Designing a small binder for a HEAT repeat protein

A tryptophan sits on one of the target's helices, offering a broad aromatic face to a binder. Around it, this HEAT repeat protein from Actinomycetes presents a short loop, a patch of nonpolar side chains and a run of positive charges. Our binder is a helical miniprotein of 93 residues. Every structure and binding effect described here is a computational prediction, not a measurement.

The target sequence: MAKSQAELRAQLSDIEPDEHTYAGIGPEDVEALTALMHDEEGWLAARAVHALSRVDDGSARRAVRSAAESPRLEVAAAAASCAARLPGREADEVLARLLDDRRPAVRKVAVRSVTDRNASSLRRRVADLASSDDDPRIRDVAGRRSSSFTAD

The starting binder: MKTLKEIFLEPIEKYGSNAEQLIFVLTNYDVFLGEFDSKDPKELLKEIIKIMVEVLKELAKEGKYNVKKILKKAAEKDPDFKEVYKRIKKELQ

The predicted pose of the binder on its target:
């Protein structure tokens, strides 16, 4: 039975979430979670993205991908953090977009979220950022991240 | 012109209402503080650590956060934060 936005808000309110925080959330809850992703409170909007990323459902995955396009910093950053939960191609698409985000905080989370499991082109993109990013802090973190890749 | 403390507090006030968002702010401290002009990043880091300790002690007094657990999770999530974490942890005991 689908949970209401109020029920989901209450369930998702843990200061320090664990797997019980997300218990029983399924495909029937995607509509309400997508609405919460647009809630004015940043913590709830970000937490809704994390909840959506745990639902094995096409509509939930589409919602996470749409979060990557959000003008809200906390929502886009949550999408970057959650990208590993997406199927490999979708994860790569989300992270590729977020590596080009105009906001350095989003790009930093995206750089940290790229791993050896991601496409080699994405890992090369991170390596390129070590010299090409406009922000010296992003260049530094990209350099350190790219040096840790074992596959290329 | 904002002080270093104000620059660090602003993201916490805007985003840091739970552990996930506080970890986000802590692990992106350098980006949020990137507009602060400093020619010596090592000296800037020392000042930021002092400010982080001051702010985190106040958050711990409020009781809303388990600050030590949050810092440990941030260090586990971000290797670059691990060295910062070691210095902060020592100051928070």
């Amino acid at each position: 039975m689908a949970k209401s936005q109020a029920e989901l808000r209450a369930q998702l309110s843990d200061i320090e979430p664990d797997e019980h925080t997300y218990a029983g959330i399924g495909p029937e809850d995607v509509e309400a979670l997508t609405a919460l992703m647009h809630d004015e409170e940043g913590w709830l909007a970000a937490r809704a993205v994390h909840a959506l990323s745990r639902v094995d459902d096409g509509s939930a995955r589409r919602a996470v991908r749409s979060a990557a396009e959000s003008p809200r910093l906390e929502v886009a950053a949550a999408a970057a953090s959650c990208a590993a939960r997406l199927p490999g191609r979708e994860a790569d698409e989300v992270l590729a977009r977020l590596l080009d985000d105009r906001r350095p905080a989003v790009r930093k989370v995206a750089v940290r979220s790229v791993t050896d499991r991601n496409a080699s082109s994405l890992r090369r993109r991170v390596a390129d950022l070590a010299s090409s990013d406009d922000d010296p802090r992003i260049r530094d973190v990209a350099g350190r991240r790219s040096s840790s890749f074992t596959a290329d | 012109m904002k002080t270093l403390k104000e620059i660090f507090l602003e993201p916490i006030e805007k985003y840091g209402s739970n552990a996930e968002q506080l970890i986000f702010v802590l692990t992106n401290y350098d980006v949020f503080l990137g507009e602060f002009d400093s020619k010596d990043p090592k000296e800037l880091l020392k000042e930021i650590i002092k400010i982080m300790v001051e702010v985190l002690k106040e958050l711990a007094k409020e009781g809303k956060y388990n600050v030590k657990k949050i810092l440990k999770k941030a260090a586990e999530k971000d290797p670059d934060f691990k060295e910062v974490y070691k210095r902060i942890k020592k100051e928070l005991q």

The binder's second helix lies across the site. Near its beginning, A19 hydrogen bonds backbone to backbone with the target's I15, and E20 pairs with the target's R47. Further along, F24, V31 and F32 meet the nonpolar patch, while D30 pairs with the target's K108. The tryptophan, W43, touches the binder's S17. All substitutions are in the binder, and each variant is compared with the incumbent, the best design so far. They come in pairs, so their individual effects are hard to separate.

With N28->D and K73->Q introduced, predicted affinity falls sharply. N28, on the second helix, only grazes the target's A105, K108, V109 and R112, and K73, on the fourth, has no steady partner. The variant cannot be placed on the target with confidence, and the old contacts do not explain why.

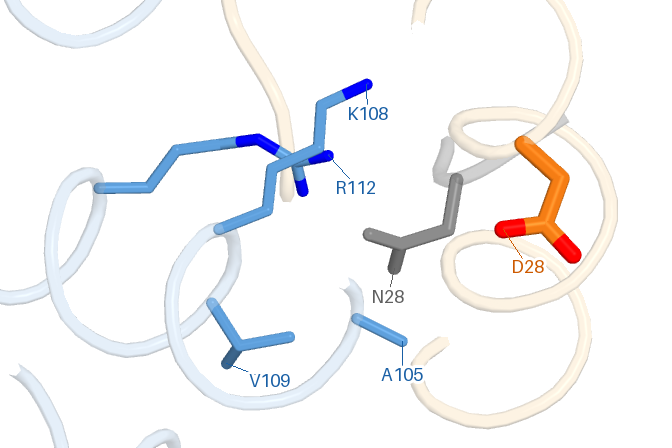
N28->D overlaid on the earlier pose near the target's A105, K108, V109 and R112, with the old side chain gray, the new one orange and the target's residues blue. These views use one predicted model apiece and draw its polar contacts as dashes; the text goes by what most predictions agree on, which may be fewer bonds.

After N18->S and K69->R, the binder is predicted to bind more tightly. In the loop before the second helix, N18 rests against the target's I15, whereas the smaller serine just brushes I15, W43 and R47. On the fourth helix, arginine preserves the lysine's salt bridge to the target's E16. The binder's E20 loses a hydrogen bond to the target's Y22, so the contacts give no obvious reason for the gain. Both substitutions carry forward.

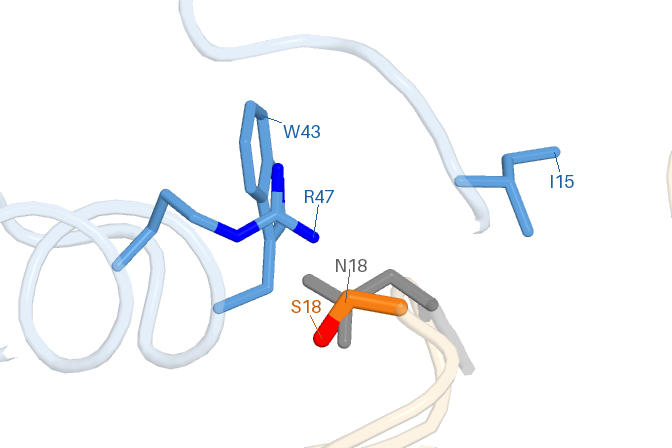
N18->S beside the target's I15, W43 and R47.

Were the binder to take on E20->L and D78->Q, the predicted result would be a large loss of binding. E20 forms a salt bridge with the target's R47, and D78, in a later loop, pairs with the target's K108 and R112. No reliable pose emerges for the variant, plausibly because neither replacement can offer those basic residues a negative charge.

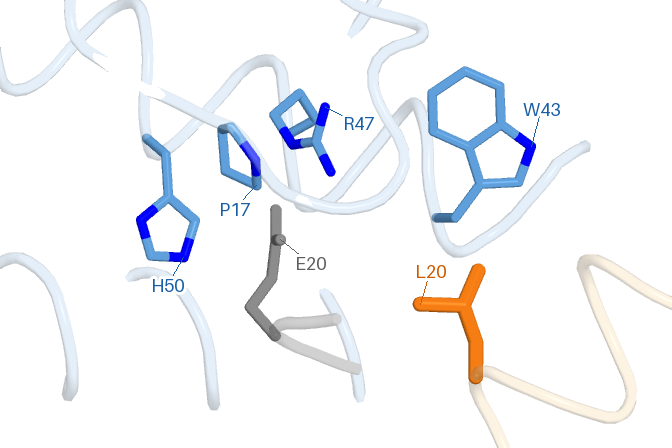
E20->L overlaid on the earlier pose, with the target's P17, W43, R47 and H50.

With E20->D and K77->E introduced, computed affinity rises sharply. Aspartate, one carbon shorter than glutamate, keeps the bridge to the target's R47 and also nestles against its P17. K77, on the fourth helix, skims the target's R112, while E77 has no steady contact. Contact with the target's A105 passes from the binder's F24 to F32. A snugger acid at 20 may help, as may less positive charge near R112. This variant becomes the incumbent.

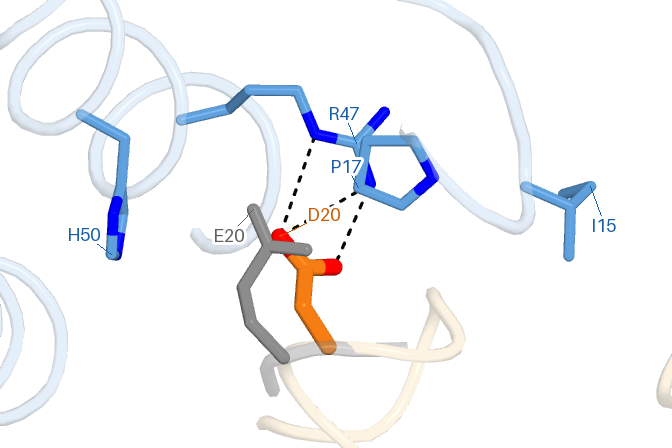
E20->D among the target's I15, P17, R47 and H50.

After T27->I and E91->K, the binder is expected to bind far more loosely. Position 27, midway along the second helix, keeps its backbone hydrogen bond to the target's K108, and isoleucine adds contact with R112, but the binder's N28 leaves the target's A105. Position 91, on the fifth helix, stays clear of the target. A greasy side chain may suit these charged neighbors poorly, or the added positive charge may be unwelcome.

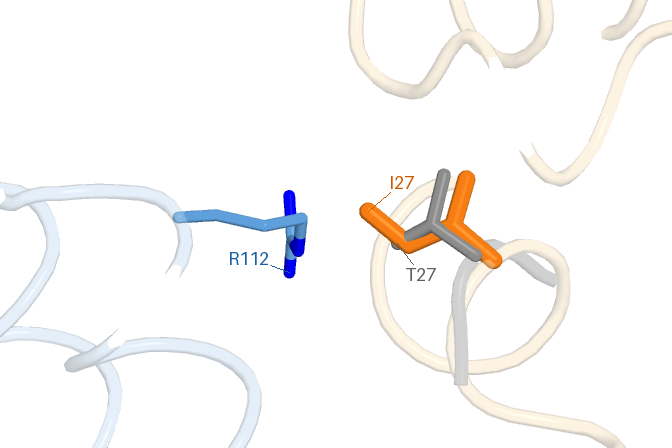
T27->I next to the target's R112.

Were the binder to take on D20->L and V31->W, the expected result would be much weaker binding. Leucine removes the acid facing the target's R47. V31, late in the second helix, fits against the target's P104, A105 and K108, where tryptophan may simply be too big. The variant has no trustworthy pose, so both explanations rest on the old contacts.

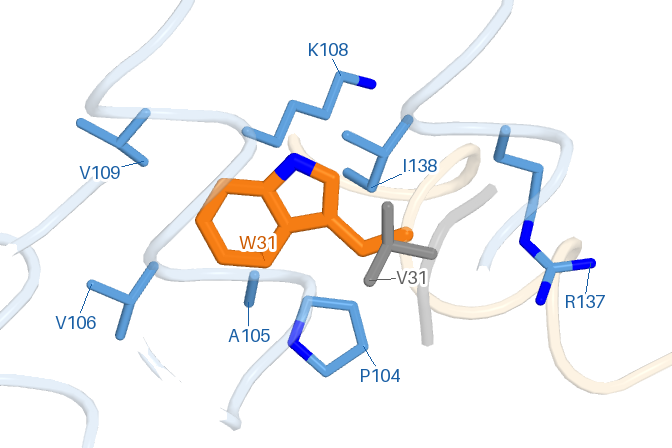
V31->W overlaid on the earlier pose, with target residues including P104, A105 and K108.

With F24->Y and Y65->F introduced, modelled affinity drops steeply. F24 lies against the target's L73, A77 and V109, and tyrosine keeps A77 and V109 but loses L73. In a binder loop, position 65 touches the target's I15 with either ring. The binder's N28 and D80 also lose their packing with the target's A105 and R144. A hydroxyl added to a nonpolar patch is a plausible culprit.

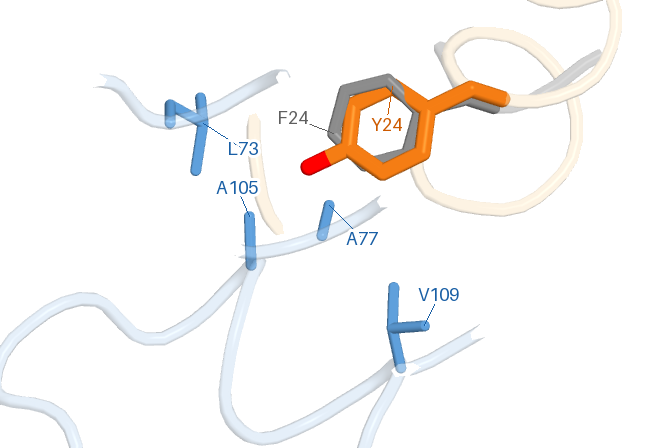
F24->Y among the target's L73, A77, A105 and V109.

After S38->T and L44->Q, the binder is predicted to bind much less tightly. Neither position, one in a loop and one on the third helix, has steady target contact before or after, although the binder's D20 slips off the target's P17. The contacts explain little. Perhaps trading leucine for a polar residue unsettles the binder's own fold.

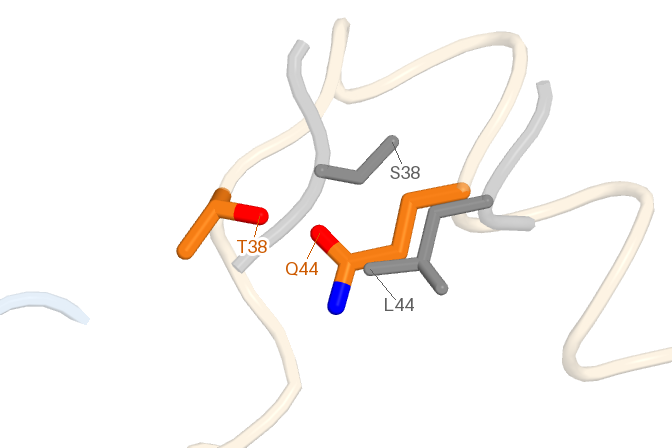
S38->T and L44->Q, with no target residue close enough to draw.

Were the binder to take on S18->A and A19->D, the predicted result would be a steep decline in binding. Alanine at 18 touches the target's W43, as the incumbent's serine does. Aspartate at 19 retains the backbone hydrogen bond to the target's I15, but brings a negative charge close to its E16, suggesting repulsion. The binder's D20 and N28 also lose contact with the target's P17 and A105.

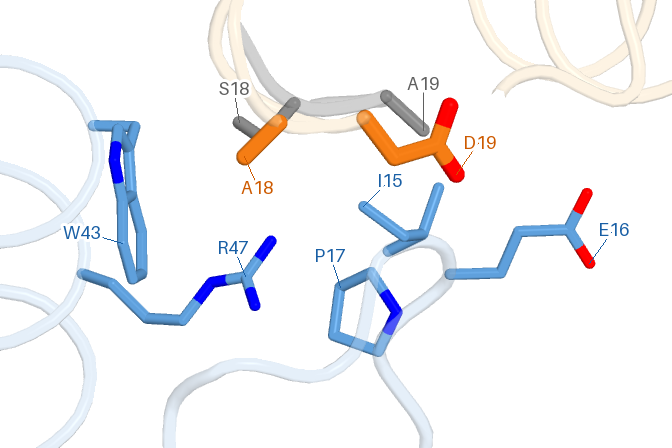
A19->D and S18->A beside the target's I15, E16, P17, W43 and R47.

With A19->N and G34->D introduced, predicted affinity falls a long way. Asparagine keeps the backbone bond and, like aspartate, presses against the target's I15 as well as E16. It is neutral, so size may matter here in addition to charge. In the loop after the second helix, G34's backbone hydrogen bond to the target's R137 gives way to a salt bridge, but the new acid also approaches the target's D135. The binder's D78 gains a bridge to the target's K108, while D20, V31 and F32 each lose some packing.

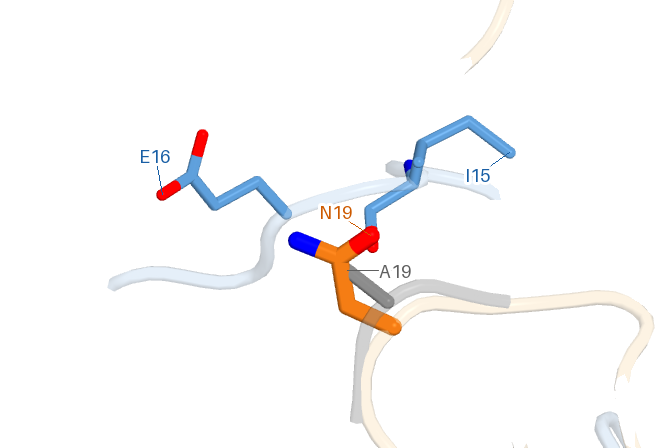
A19->N beside the target's I15 and E16.

After D20->E and K73->E, the binder is predicted to bind far more loosely. Glutamate at 20 still pairs with the target's R47 but misses P17. In the incumbent, K73 bridges to the target's E16, and reversing its charge removes that link. The binder's E77 gains a bridge to the target's R112 and F24 picks up A105, but S18, V31 and F32 give up contacts. Either substitution could account for the decline.

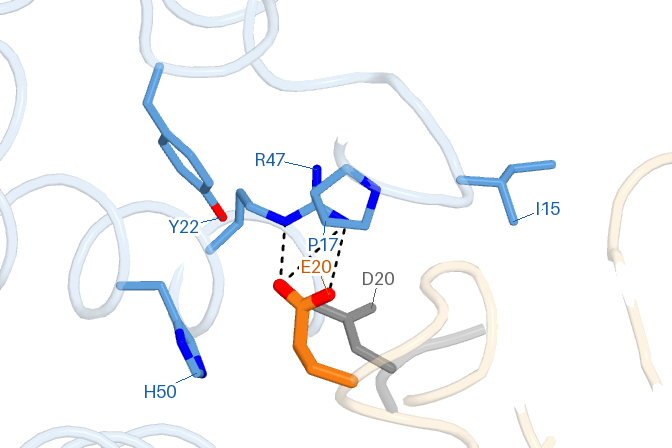
D20->E with the target's I15, P17, Y22, R47 and H50.

Were the binder to take on Q21->M and F24->Q, the expected result would be a major loss of binding. Methionine at 21, early in the second helix, lies against the target's W43 just as glutamine does. Glutamine at 24 makes only glancing contact with the target's A77, S81, V109 and R112. The binder's Y15 gains a backbone bond to W43 but leaves the target's L73. Together with the tyrosine variant, this suggests that position 24 needs a large, fully nonpolar side chain.

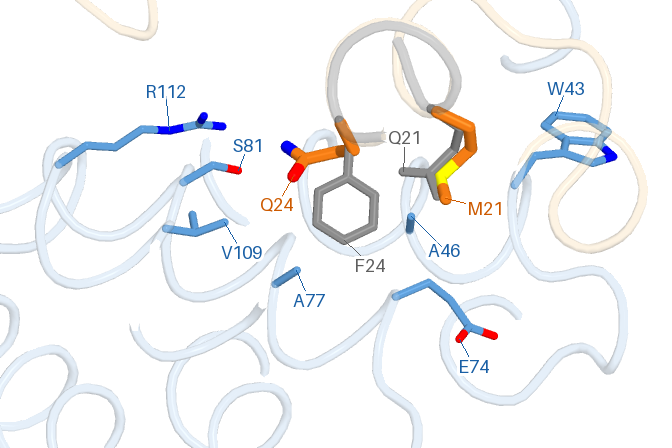
F24->Q and Q21->M with target residues including W43, A77, V109 and R112.

With Q21->F and D30->Q introduced, computed affinity drops heavily. Phenylalanine reaches the target's E74 as well as W43, while the binder's Y15 trades its packing against L73 and E74 for a hydrogen bond to W43. Glutamine at 30 still touches the target's R137 but loses both the backbone hydrogen bond to it and the salt bridge to K108, which the binder's D78 picks up. Crowding near the tryptophan and the missing acid are both reasonable suspects.

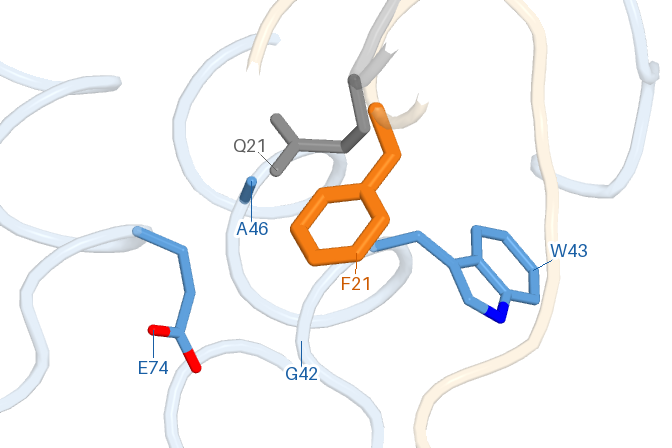
Q21->F beside the target's G42, W43, A46 and E74.

After S18->T and N28->D, the binder is expected to bind much more weakly. Threonine maintains contact with the target's W43. Aspartate at 28 leaves the target's A105 to lie against K108 and form a salt bridge with R112. That looks attractive, but the binder's F32 also loses A105, and D20 loses the target's P17. The new charge pair may come at the expense of fit.

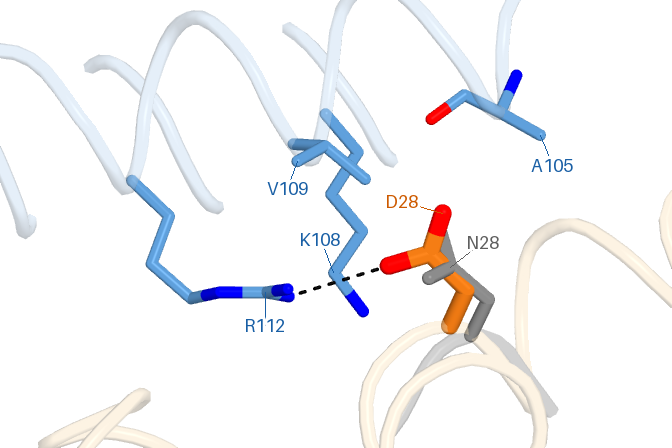
N28->D with the target's A105, K108, V109 and R112.

Were the binder to take on N28->G and R69->V, the predicted result would be far poorer binding. Glycine gives up the target's A105, hardly reaches K108 and may loosen the helix. Valine at 69 has neither the length nor the charge to engage the target's E16 as arginine does. A new bridge from the binder's D78 to the target's K108 evidently does not compensate.

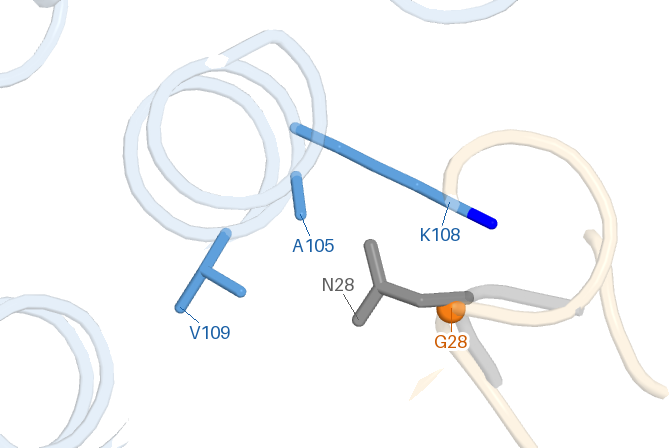
N28->G near the target's A105, K108 and V109.

With D20->L and Q21->I introduced, modelled affinity falls sharply. Leucine lies against the target's P17 and H50 but cannot form the bridge to R47, which probably costs more than the packing returns. Isoleucine keeps contact with the target's W43, though the binder's S17 loses it and Y15 gains a backbone bond to it. As with methionine and phenylalanine, a nonpolar residue at 21 accompanies rearrangement around the tryptophan.

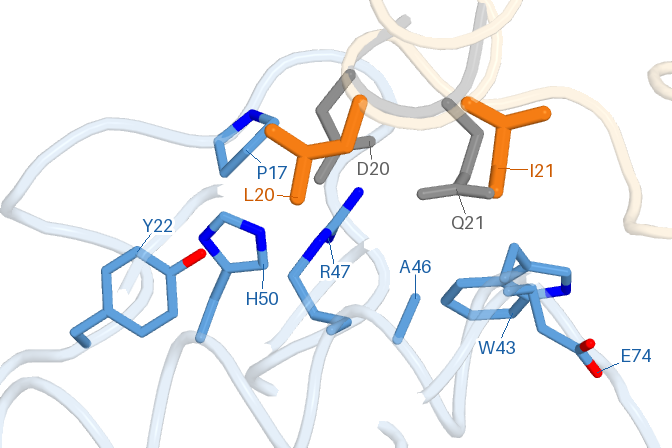
D20->L and Q21->I with target residues including P17, W43, R47 and H50.

After D20->E and D30->E, the binder is predicted to bind far less tightly. Both charges are conserved: E20 pairs with the target's R47, and E30 keeps its links to K108 and R137. Yet position 20 loses the target's P17, and the binder's Y15, S18 and N28 lose the target's L73, W43 and A105, respectively. The longer acids may hold their partners while nudging the surrounding surfaces apart.

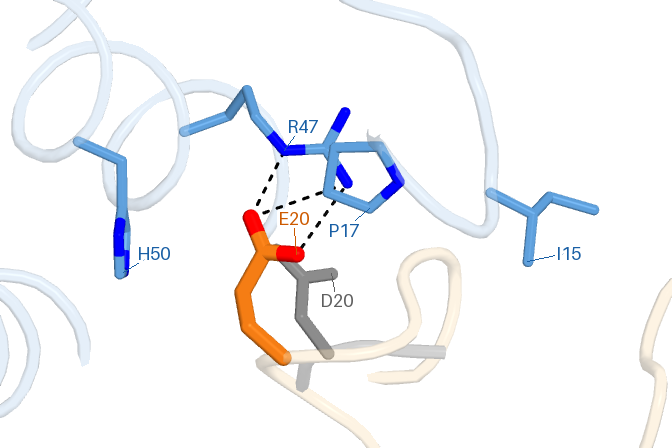
D20->E beside the target's I15, P17, R47 and H50.

The best design overall carries N18->S, E20->D, K69->R and K77->E. It is predicted to bind far better than the starting design, with a confidently modelled interface.

Its sequence: MKTLKEIFLEPIEKYGSSADQLIFVLTNYDVFLGEFDSKDPKELLKEIIKIMVEVLKELAKEGKYNVKRILKKAAEEDPDFKEVYKRIKKELQ

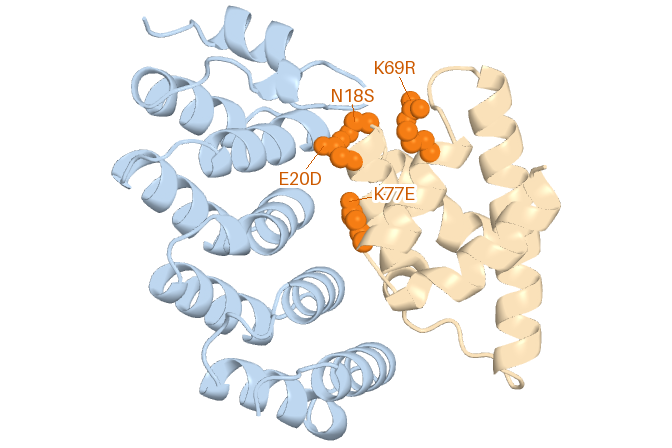
The final complex, with the target pale blue, the binder pale orange and the side chains that differ from the start shown as orange spheres.

The predictions favor a binder that matches this target's charges while fitting closely around its nonpolar patch. Short acids at binder positions 20 and 30 face the target's R47 and K108, D78 and D80 meet its R112 and R144, and the basic R69 and K73 answer its E16. The nonpolar contact comes from phenylalanine at 24 against the target's L73, A77 and V109, supported by Y15, F32 and a compact valine at 31. Small residues at 18, 19 and 34 and glutamine at 21 suit the edges, where the binder meets the target's I15, W43 and R137.

The models argue against removing or lengthening the acids at 20 and 30, adding polarity at 24, enlarging 19 or 31, and placing an acid at 28 or near the target's E16 or D135. Each warning comes from paired substitutions, so it remains an inference. Across these variants, a new salt bridge is no guarantee of better predicted binding when the packing around it suffers.